The target is an ArnR1-like winged helix-turn-helix domain-containing protein from unclassified Nitrososphaerota, and the sequence used here may be just one domain of it. The binding site lies on its helices, and the binder is a nanobody of 118 residues.

Target sequence: MLNNRRGKLEIFFDILNAISHESLENGVARPTRVHNRSKLSYDKMQSNLNELEKLHMISKSSLSITKKGRGFLADYNKIKDLQAKIERVYFSR

Starting nanobody: QVQLQESGGGLVQAGGSLRLSCAASGTSLRDSLSGWYRQAPGKEREFVATILNAESISYADSVKGRFTISRDNAKNTVYLQMNSLKPEDTAVYYCAVQPLLTDPGNYWGQGTQVTVSS

Computed backbone of the complex, before any changes:
Amino acid sequence: MLNNRRGKLEIFFDILNAISHESLENGVARPTRVHNRSKLSYDKMQSNLNELEKLHMISKSSLSITKKGRGFLADYNKIKDLQAKIERVYFSR
Amino acid sequence: QVQLQESGGGLVQAGGSLRLSCAASGTSLRDSLSGWYRQAPGKEREFVATILNAESISYADSVKGRFTISRDNAKNTVYLQMNSLKPEDTAVYYCAVQPLLTDPGNYWGQGTQVTVSS
Repeated sequence: MLNNRRGKLEIFFDILNAISHESLENGVARPTRVHNRSKLSYDKMQSNLNELEKLHMISKSSLSITKKGRGFLADYNKIKDLQAKIERVYFSR
Repeated sequence: QVQLQESGGGLVQAGGSLRLSCAASGTSLRDSLSGWYRQAPGKEREFVATILNAESISYADSVKGRFTISRDNAKNTVYLQMNSLKPEDTAVYYCAVQPLLTDPGNYWGQGTQVTVSS
């Protein structure tokens, strides 16, 4: 079983991804749905939202992602794609 | 200008399969959240599936194990493979895209009808 504890970058990605997912249909993300999707305790969720706002990656009041936050998502996706490529190419028999 | 074109809908018997396609232009799906929604007559539109990358895929509970979302970045197309179809899957299926880099906002296709007869 792989370790389920997430590093800081993965937690930021999960929160931003949850906001994007919950906003796709209607342009707005509902806080309780974003929280449930993040799988964080309330205190950890609030701490990470505050940090993301200080980094200018979200607007906490509207629970929306800024241009900088969307850039983070796109860059993190490239990391995940490279990780998948490494496993496919180098870990194959 | 972002444009989305769904295809692959049609009439199918219960238990059958269909594969929906959503071809995008004006944005890269690799750098986008993509998804499928559906709307049956007289009901509100509901979430079916989303894909951000191969490790970040979500499904509605009602379709888990029967539907598979995937994406072909070279063809800039997102797919929905629908197996074990039921009459309650009858709906207009819509592709939705949220670009991350170029055009903030959500974009929708015109929809493709899926009809599952008993």

Residues are numbered sequentially along each chain, with no antibody numbering scheme. The site takes in target residues from Phe13 to Glu25 and from Arg70 to Glu87. All structures and binding outcomes here are computed, and none has been measured. Each candidate is built from and compared with the reference, the best design so far, which at first is the starting nanobody.

## Candidate 1: positions 52 and 100

Leu52Tyr in CDR2 and Leu100Thr in CDR3 together give a much poorer predicted binder. In the reference, Leu52 lies against the target's Phe13, Asn17 and Asn77. Leu100 covers target Leu73 and Ala74, and its backbone hydrogen-bonds to Arg70. The candidate cannot be placed reliably, so its contacts are unknown, but one replacement adds bulk and the other removes nonpolar surface, and either could disturb the fit.

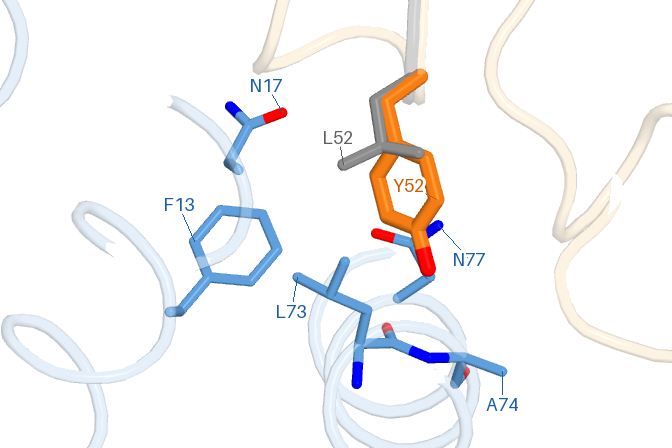
Leu52Tyr, laid onto the reference pose near target Phe13, Asn17 and Asn77, with the old side chain gray, the new one orange and target residues blue. The close-ups each come from a single predicted structure, whose polar contacts are dashed; the text follows the consensus of the predictions, so the two can differ.

## Candidate 2: positions 52, 97 and 100

With Leu52Tyr, Val97Leu and Leu100Tyr, predicted binding is weaker. Tyr52 keeps the target's Phe13 and Asn17 but loses Asn77, while Leu97, like the valine before it, only grazes target Leu24. Tyr100 retains the leucine's contacts and also leans on Arg70, as does the binder's Pro104. Binder Gln98 loses its hydrogen bond to target Ser23. The lost polar partners may outweigh the added packing.

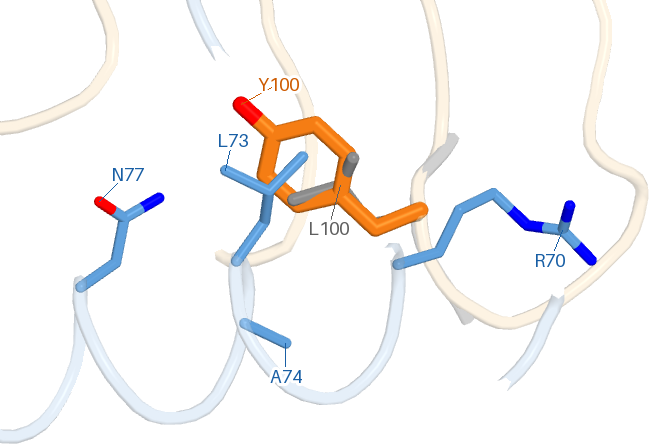
Leu100Tyr beside target Arg70, Leu73, Ala74 and Asn77.

## Candidate 3: positions 98 and 104

Gln98Arg and Pro104Ser, both in CDR3, are predicted to impair binding. Gln98 rests on the target's Ser20 and hydrogen-bonds to both Ser20 and Ser23, whereas the longer arginine keeps only the Ser23 bond. Ser104 gives up the proline's faint contact with target Arg70. The binder's Asp103 gains a salt bridge to that arginine, apparently too little to compensate.

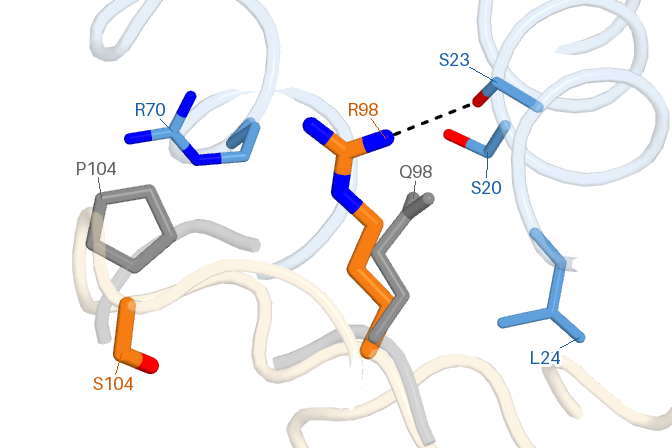
Gln98Arg and Pro104Ser with target Ser20, Ser23, Leu24 and Arg70.

## Candidate 4: positions 33 and 55

Leu33Val in CDR1 with Glu55Gly in CDR2 makes the nanobody far less likely to bind, by the model. Leu33 reaches the target's Ser20 and Leu24, and Glu55 forms a salt bridge with target Lys80. No dependable complex emerges for the candidate. Valine may be too short for the first role, while glycine removes the charge and may loosen the loop.

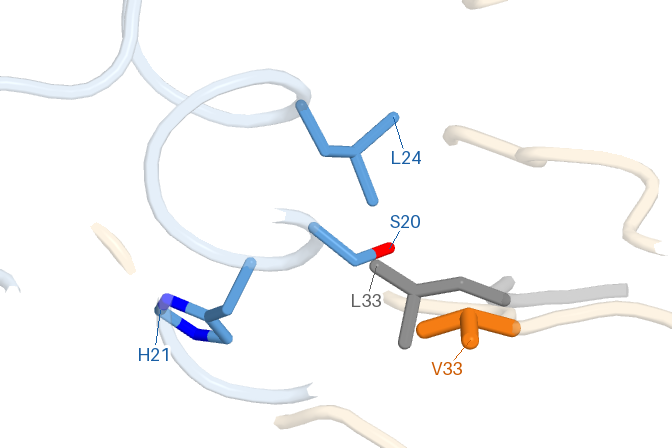
Leu33Val near target Ser20, His21 and Leu24.

## Candidate 5: positions 33, 58 and 96

Leu33Tyr, Ser58Asp and Ala96Val yield a poorer predicted binder. Tyr33 adds the target's His21 to the leucine's partners. Asp58 also meets His21 and turns the serine's hydrogen bond with target Arg37 into a salt bridge. Val96 stays against target Leu24, but the binder's Gln98 shifts its packing from Ser20 to Leu24. That shift may reflect crowding by the larger side chains, so more contact need not mean a better fit.

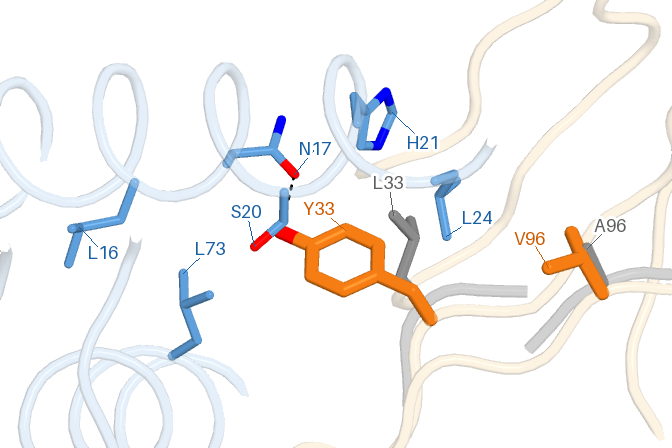
Leu33Tyr and Ala96Val near target Ser20, His21 and Leu24.

## Candidate 6: positions 52, 100 and 106

The combination of Leu52Asn, Leu100Ile and Asn106Pro is predicted to be very harmful, and its binding mode is uncertain. In the reference, CDR3 residue Asn106 touches the target's Leu24 and hydrogen-bonds to the backbone of Ser23, which a proline side chain cannot do. Making position 52 polar and moving the branch point at position 100 could also spoil the packing of the two leucines.

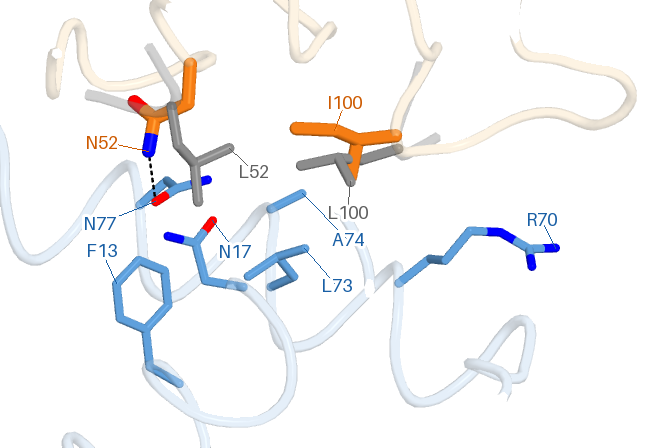
Leu100Ile and Leu52Asn among target Phe13, Asn17, Leu73, Ala74 and Asn77.

## Candidate 7: positions 104 and 106

Predicted binding is much weaker with Pro104Glu and Asn106Asp, and the model finds no convincing arrangement. Aspartate has nearly the shape of asparagine but lacks its hydrogen-bond donor, which may matter at the backbone of target Ser23. Replacing Pro104, only lightly in touch with target Arg70, could also make CDR3 less rigid.

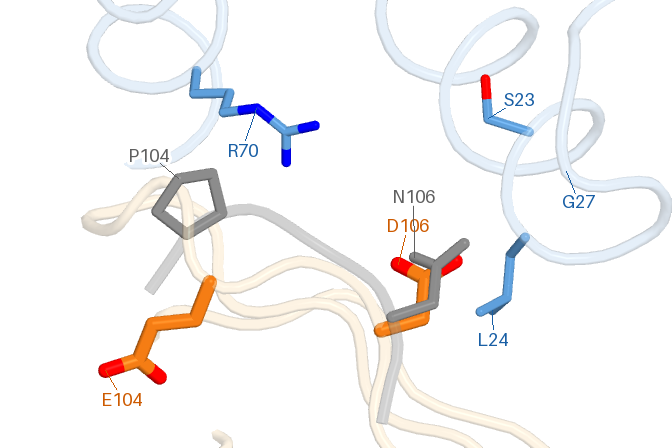
Asn106Asp and Pro104Glu near target Ser23, Leu24 and Arg70.

## Candidate 8: positions 52, 96 and 106

Leu52Tyr, Ala96Val and Asn106Ala produce a far poorer predicted binder, with no trustworthy structure to inspect. Tyr52 and Val96 each appeared earlier in a candidate with a milder setback. Their combination could be responsible, as could alanine's inability to make the side-chain hydrogen bond from position 106 to target Ser23.

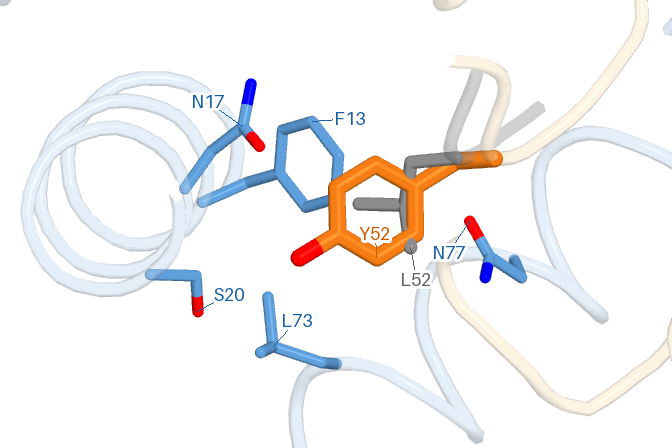
Leu52Tyr near target Phe13, Asn17 and Asn77.

## Candidate 9: positions 56, 97 and 106

Ser56Asp, Val97Trp and Asn106Tyr are predicted to impair binding severely. In the reference, Ser56 just brushes the target's Phe13 and Asn17, and Val97 is at the fringe of target Leu24. The new complex is too uncertain to interpret, although two large rings may be hard to accommodate near Leu24, and the amide that bonded to Ser23 is gone.

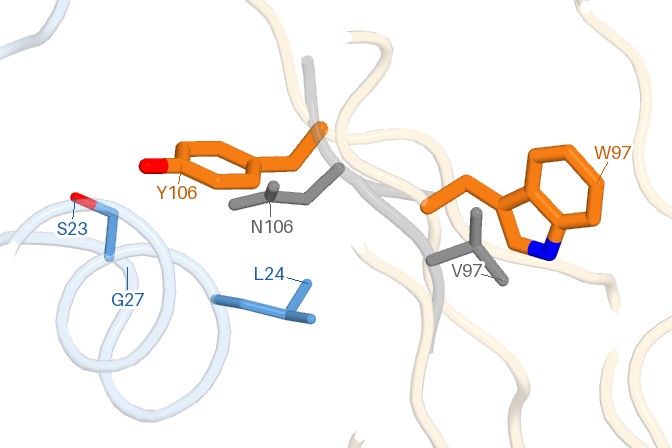
Asn106Tyr and Val97Trp near target Ser23, Leu24 and Gly27.

## Candidate 10: positions 50, 52 and 100

A nanobody carrying Thr50Ser, Leu52Phe and Leu100Ser is much less likely to bind, by the model. Thr50 in CDR2 both touches and hydrogen-bonds to the target's His21, and serine keeps the hydroxyl but drops the methyl group. Position 52 again receives a ring, and position 100 loses the bulk that covered target Leu73 and Ala74. Without a reliable placement, these possible costs cannot be separated.

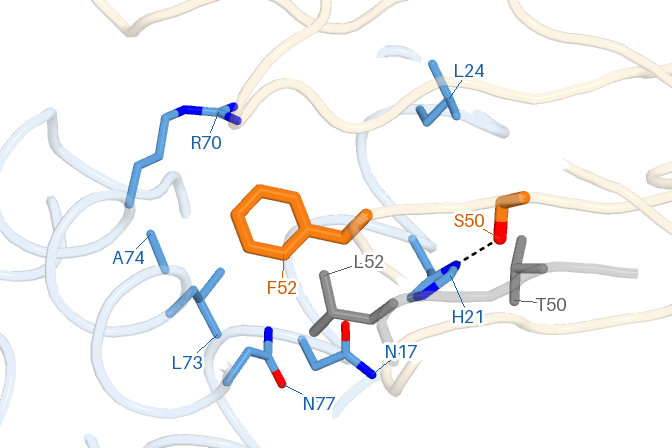
Leu52Phe and Thr50Ser near target Asn17, His21 and Asn77.

## Candidate 11: positions 55, 104 and 106

Glu55Ala, Pro104Glu and Asn106Asp are predicted to be strongly harmful. Ala55 loses the salt bridge and scarcely reaches the target's Lys80, and Glu104 finds no lasting partner. Asp106 still lies against target Leu24 but makes no hydrogen bond to Ser23, which supports the reading of candidate 7. Binder Leu33 gains contact with target His21, seemingly a small return for these losses.

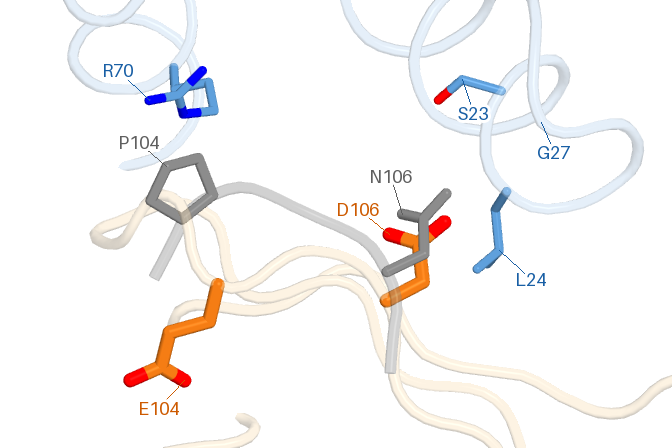
Asn106Asp and Pro104Glu beside target Ser23, Leu24, Gly27 and Arg70.

## Candidate 12: positions 33 and 58

Leu33Phe with Ser58Lys gives weaker predicted binding. Phe33 spans the target's Ser20, His21 and Leu24, as tyrosine did, and binder Glu55 settles against target Lys80. Lys58 loses the hydrogen bond to target Arg37 and only skims Asn17. A positive side chain probably suits an arginine neighbor poorly, although the ring at position 33 may share the cost.

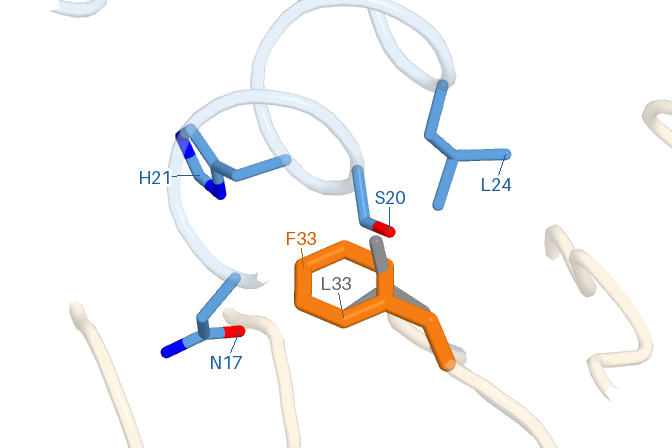
Leu33Phe against target Ser20, His21 and Leu24.

## Candidate 13: positions 58 and 100

Ser58Asp and Leu100Tyr are predicted to improve binding, and this candidate becomes the reference. Asp58 forms a salt bridge with the target's Arg37. Tyr100 keeps the backbone bond to target Arg70, lies against Ser20, Arg70 and Leu73, and hydrogen-bonds to Ser20, though it leaves Ala74. A long ring tipped with a hydroxyl seems well suited to linking the two stretches of the site.

Nearby, binder Gln98 trades its bond to target Ser23 for one to the backbone of Ser20. Binder Leu33 gains target His21 as framework Phe47 loses it, and Glu55 nestles against target Lys80. Both replacements appeared earlier in poorer predicted binders, which shows how much accompanying changes can matter.

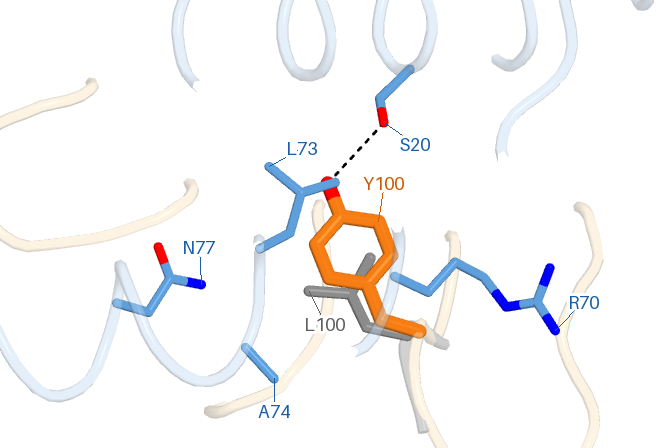
Leu100Tyr among target Ser20, Arg70, Leu73 and Ala74.

## Candidate 14: positions 52, 55 and 99

Adding Leu52Met, Glu55Met and Pro99Tyr gives a much better predicted binder, which becomes the reference. Leu52 touched the target's Phe13 and Asn77 in the previous reference, and flexible Met52 reaches Asn17 as well. Glu55 paired with target Lys80 but also sat near the like charge of Glu87. Met55 exchanges both interactions for packing along Lys80, Gln83 and Ala84, and binder Ala54 now meets target Asp81. A neutral chain may suit this patch of mixed charge better.

Tyr99 has no persistent target contact, whereas the proline brushed Arg70, so any contribution from it is unexplained. The gain comes even though Asp58 loses its salt bridge and the binder's Tyr37 leaves target Leu24. No replacement can be credited alone.

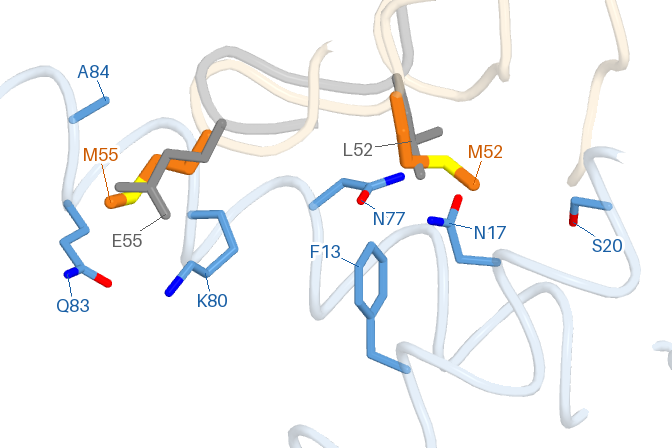
Leu52Met and Glu55Met with target Phe13, Asn17, Asn77, Lys80, Gln83 and Ala84.

## Candidate 15: positions 53 and 101

With Asn53Trp and Leu101Ile, predicted binding is far weaker, and the reference stands. Asn53 hydrogen-bonds to the target's Asn77 and fits against Asn77 and Lys80, while Leu101 covers target Ala74. The candidate has no well-defined placement. Tryptophan may be too large for the asparagine's niche, though an effect of isoleucine cannot be excluded.

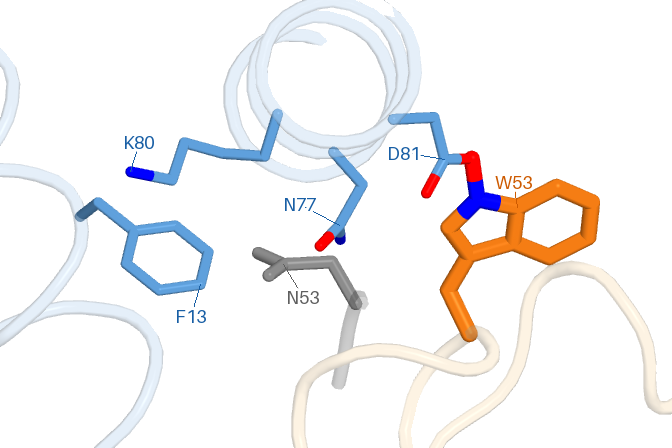
Asn53Trp near target Asn77, Lys80 and Asp81.

## Candidate 16: positions 56, 96 and 104

Ser56Asn, Ala96Gly and Pro104Asp are predicted to be very harmful. Asn56 keeps the serine's contact with target Phe13, but Gly96 hardly reaches target Leu24 and Asp104 loses the proline's packing against Arg70. Binder Leu101 also leaves target Ala74. In return, binder Tyr37 regains Leu24, Gln98 bonds to Ser23 and Asp103 pairs with Arg70. These gains apparently cannot offset the lost packing and a possibly looser CDR3.

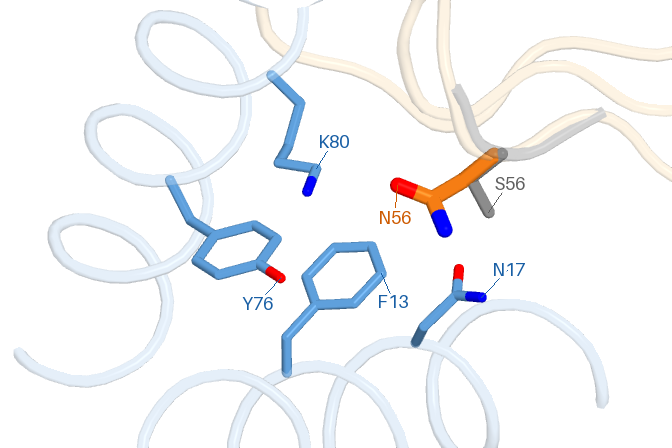
Ser56Asn near target Phe13, Asn17 and Lys80.

## What the predictions favor

The best design overall is candidate 14, which carries Leu52Met, Glu55Met, Ser58Asp, Pro99Tyr and Leu100Tyr. It is a far better predicted binder than the starting nanobody, and its interface is modelled with confidence.

Final nanobody: QVQLQESGGGLVQAGGSLRLSCAASGTSLRDSLSGWYRQAPGKEREFVATIMNAMSIDYADSVKGRFTISRDNAKNTVYLQMNSLKPEDTAVYYCAVQYYLTDPGNYWGQGTQVTVSS

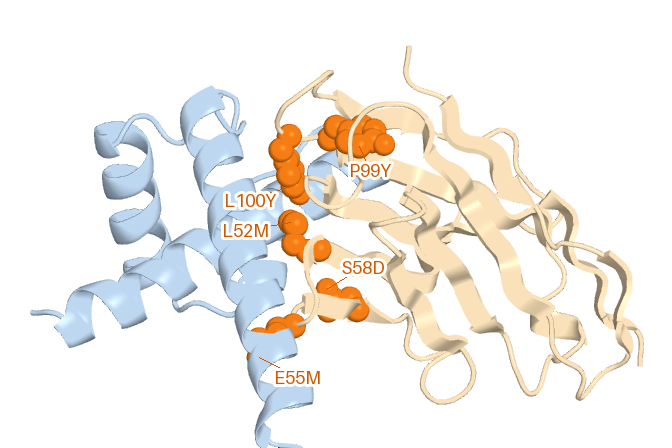
The final complex, with the target pale blue, the binder pale orange and side chains that differ from the start shown as orange spheres.

In CDR2, the predictions favor flexible nonpolar side chains: Met52 against the target's Phe13, Asn17 and Asn77, and Met55 along Lys80, Gln83 and Ala84. Compact polar residues supply hydrogen bonds, from binder Thr50 to target His21 and from binder Asn53 to target Asn77.

In CDR3, they favor Tyr100 bridging target Ser20, Arg70 and Leu73, with amides at binder positions 98 and 106 bonding to Ser20 and the Ser23 backbone. Binder Leu101 covers target Ala74, and Pro104 rests against Arg70. Target Leu24 is enclosed by the binder's Leu33, Ala96, Asn106 and framework Trp108. Asp58 and Tyr99 are carried along without a steady target contact.

The changes to avoid are rings at binder positions 33, 52 and 53, small polar residues at 100, lysine at 58, and replacement of Ala96, Pro104 or Asn106. Each was tried only alongside other changes, so these cautions are inferences. Overall, the predictions favor close packing secured by neutral hydrogen bonds more than added salt bridges.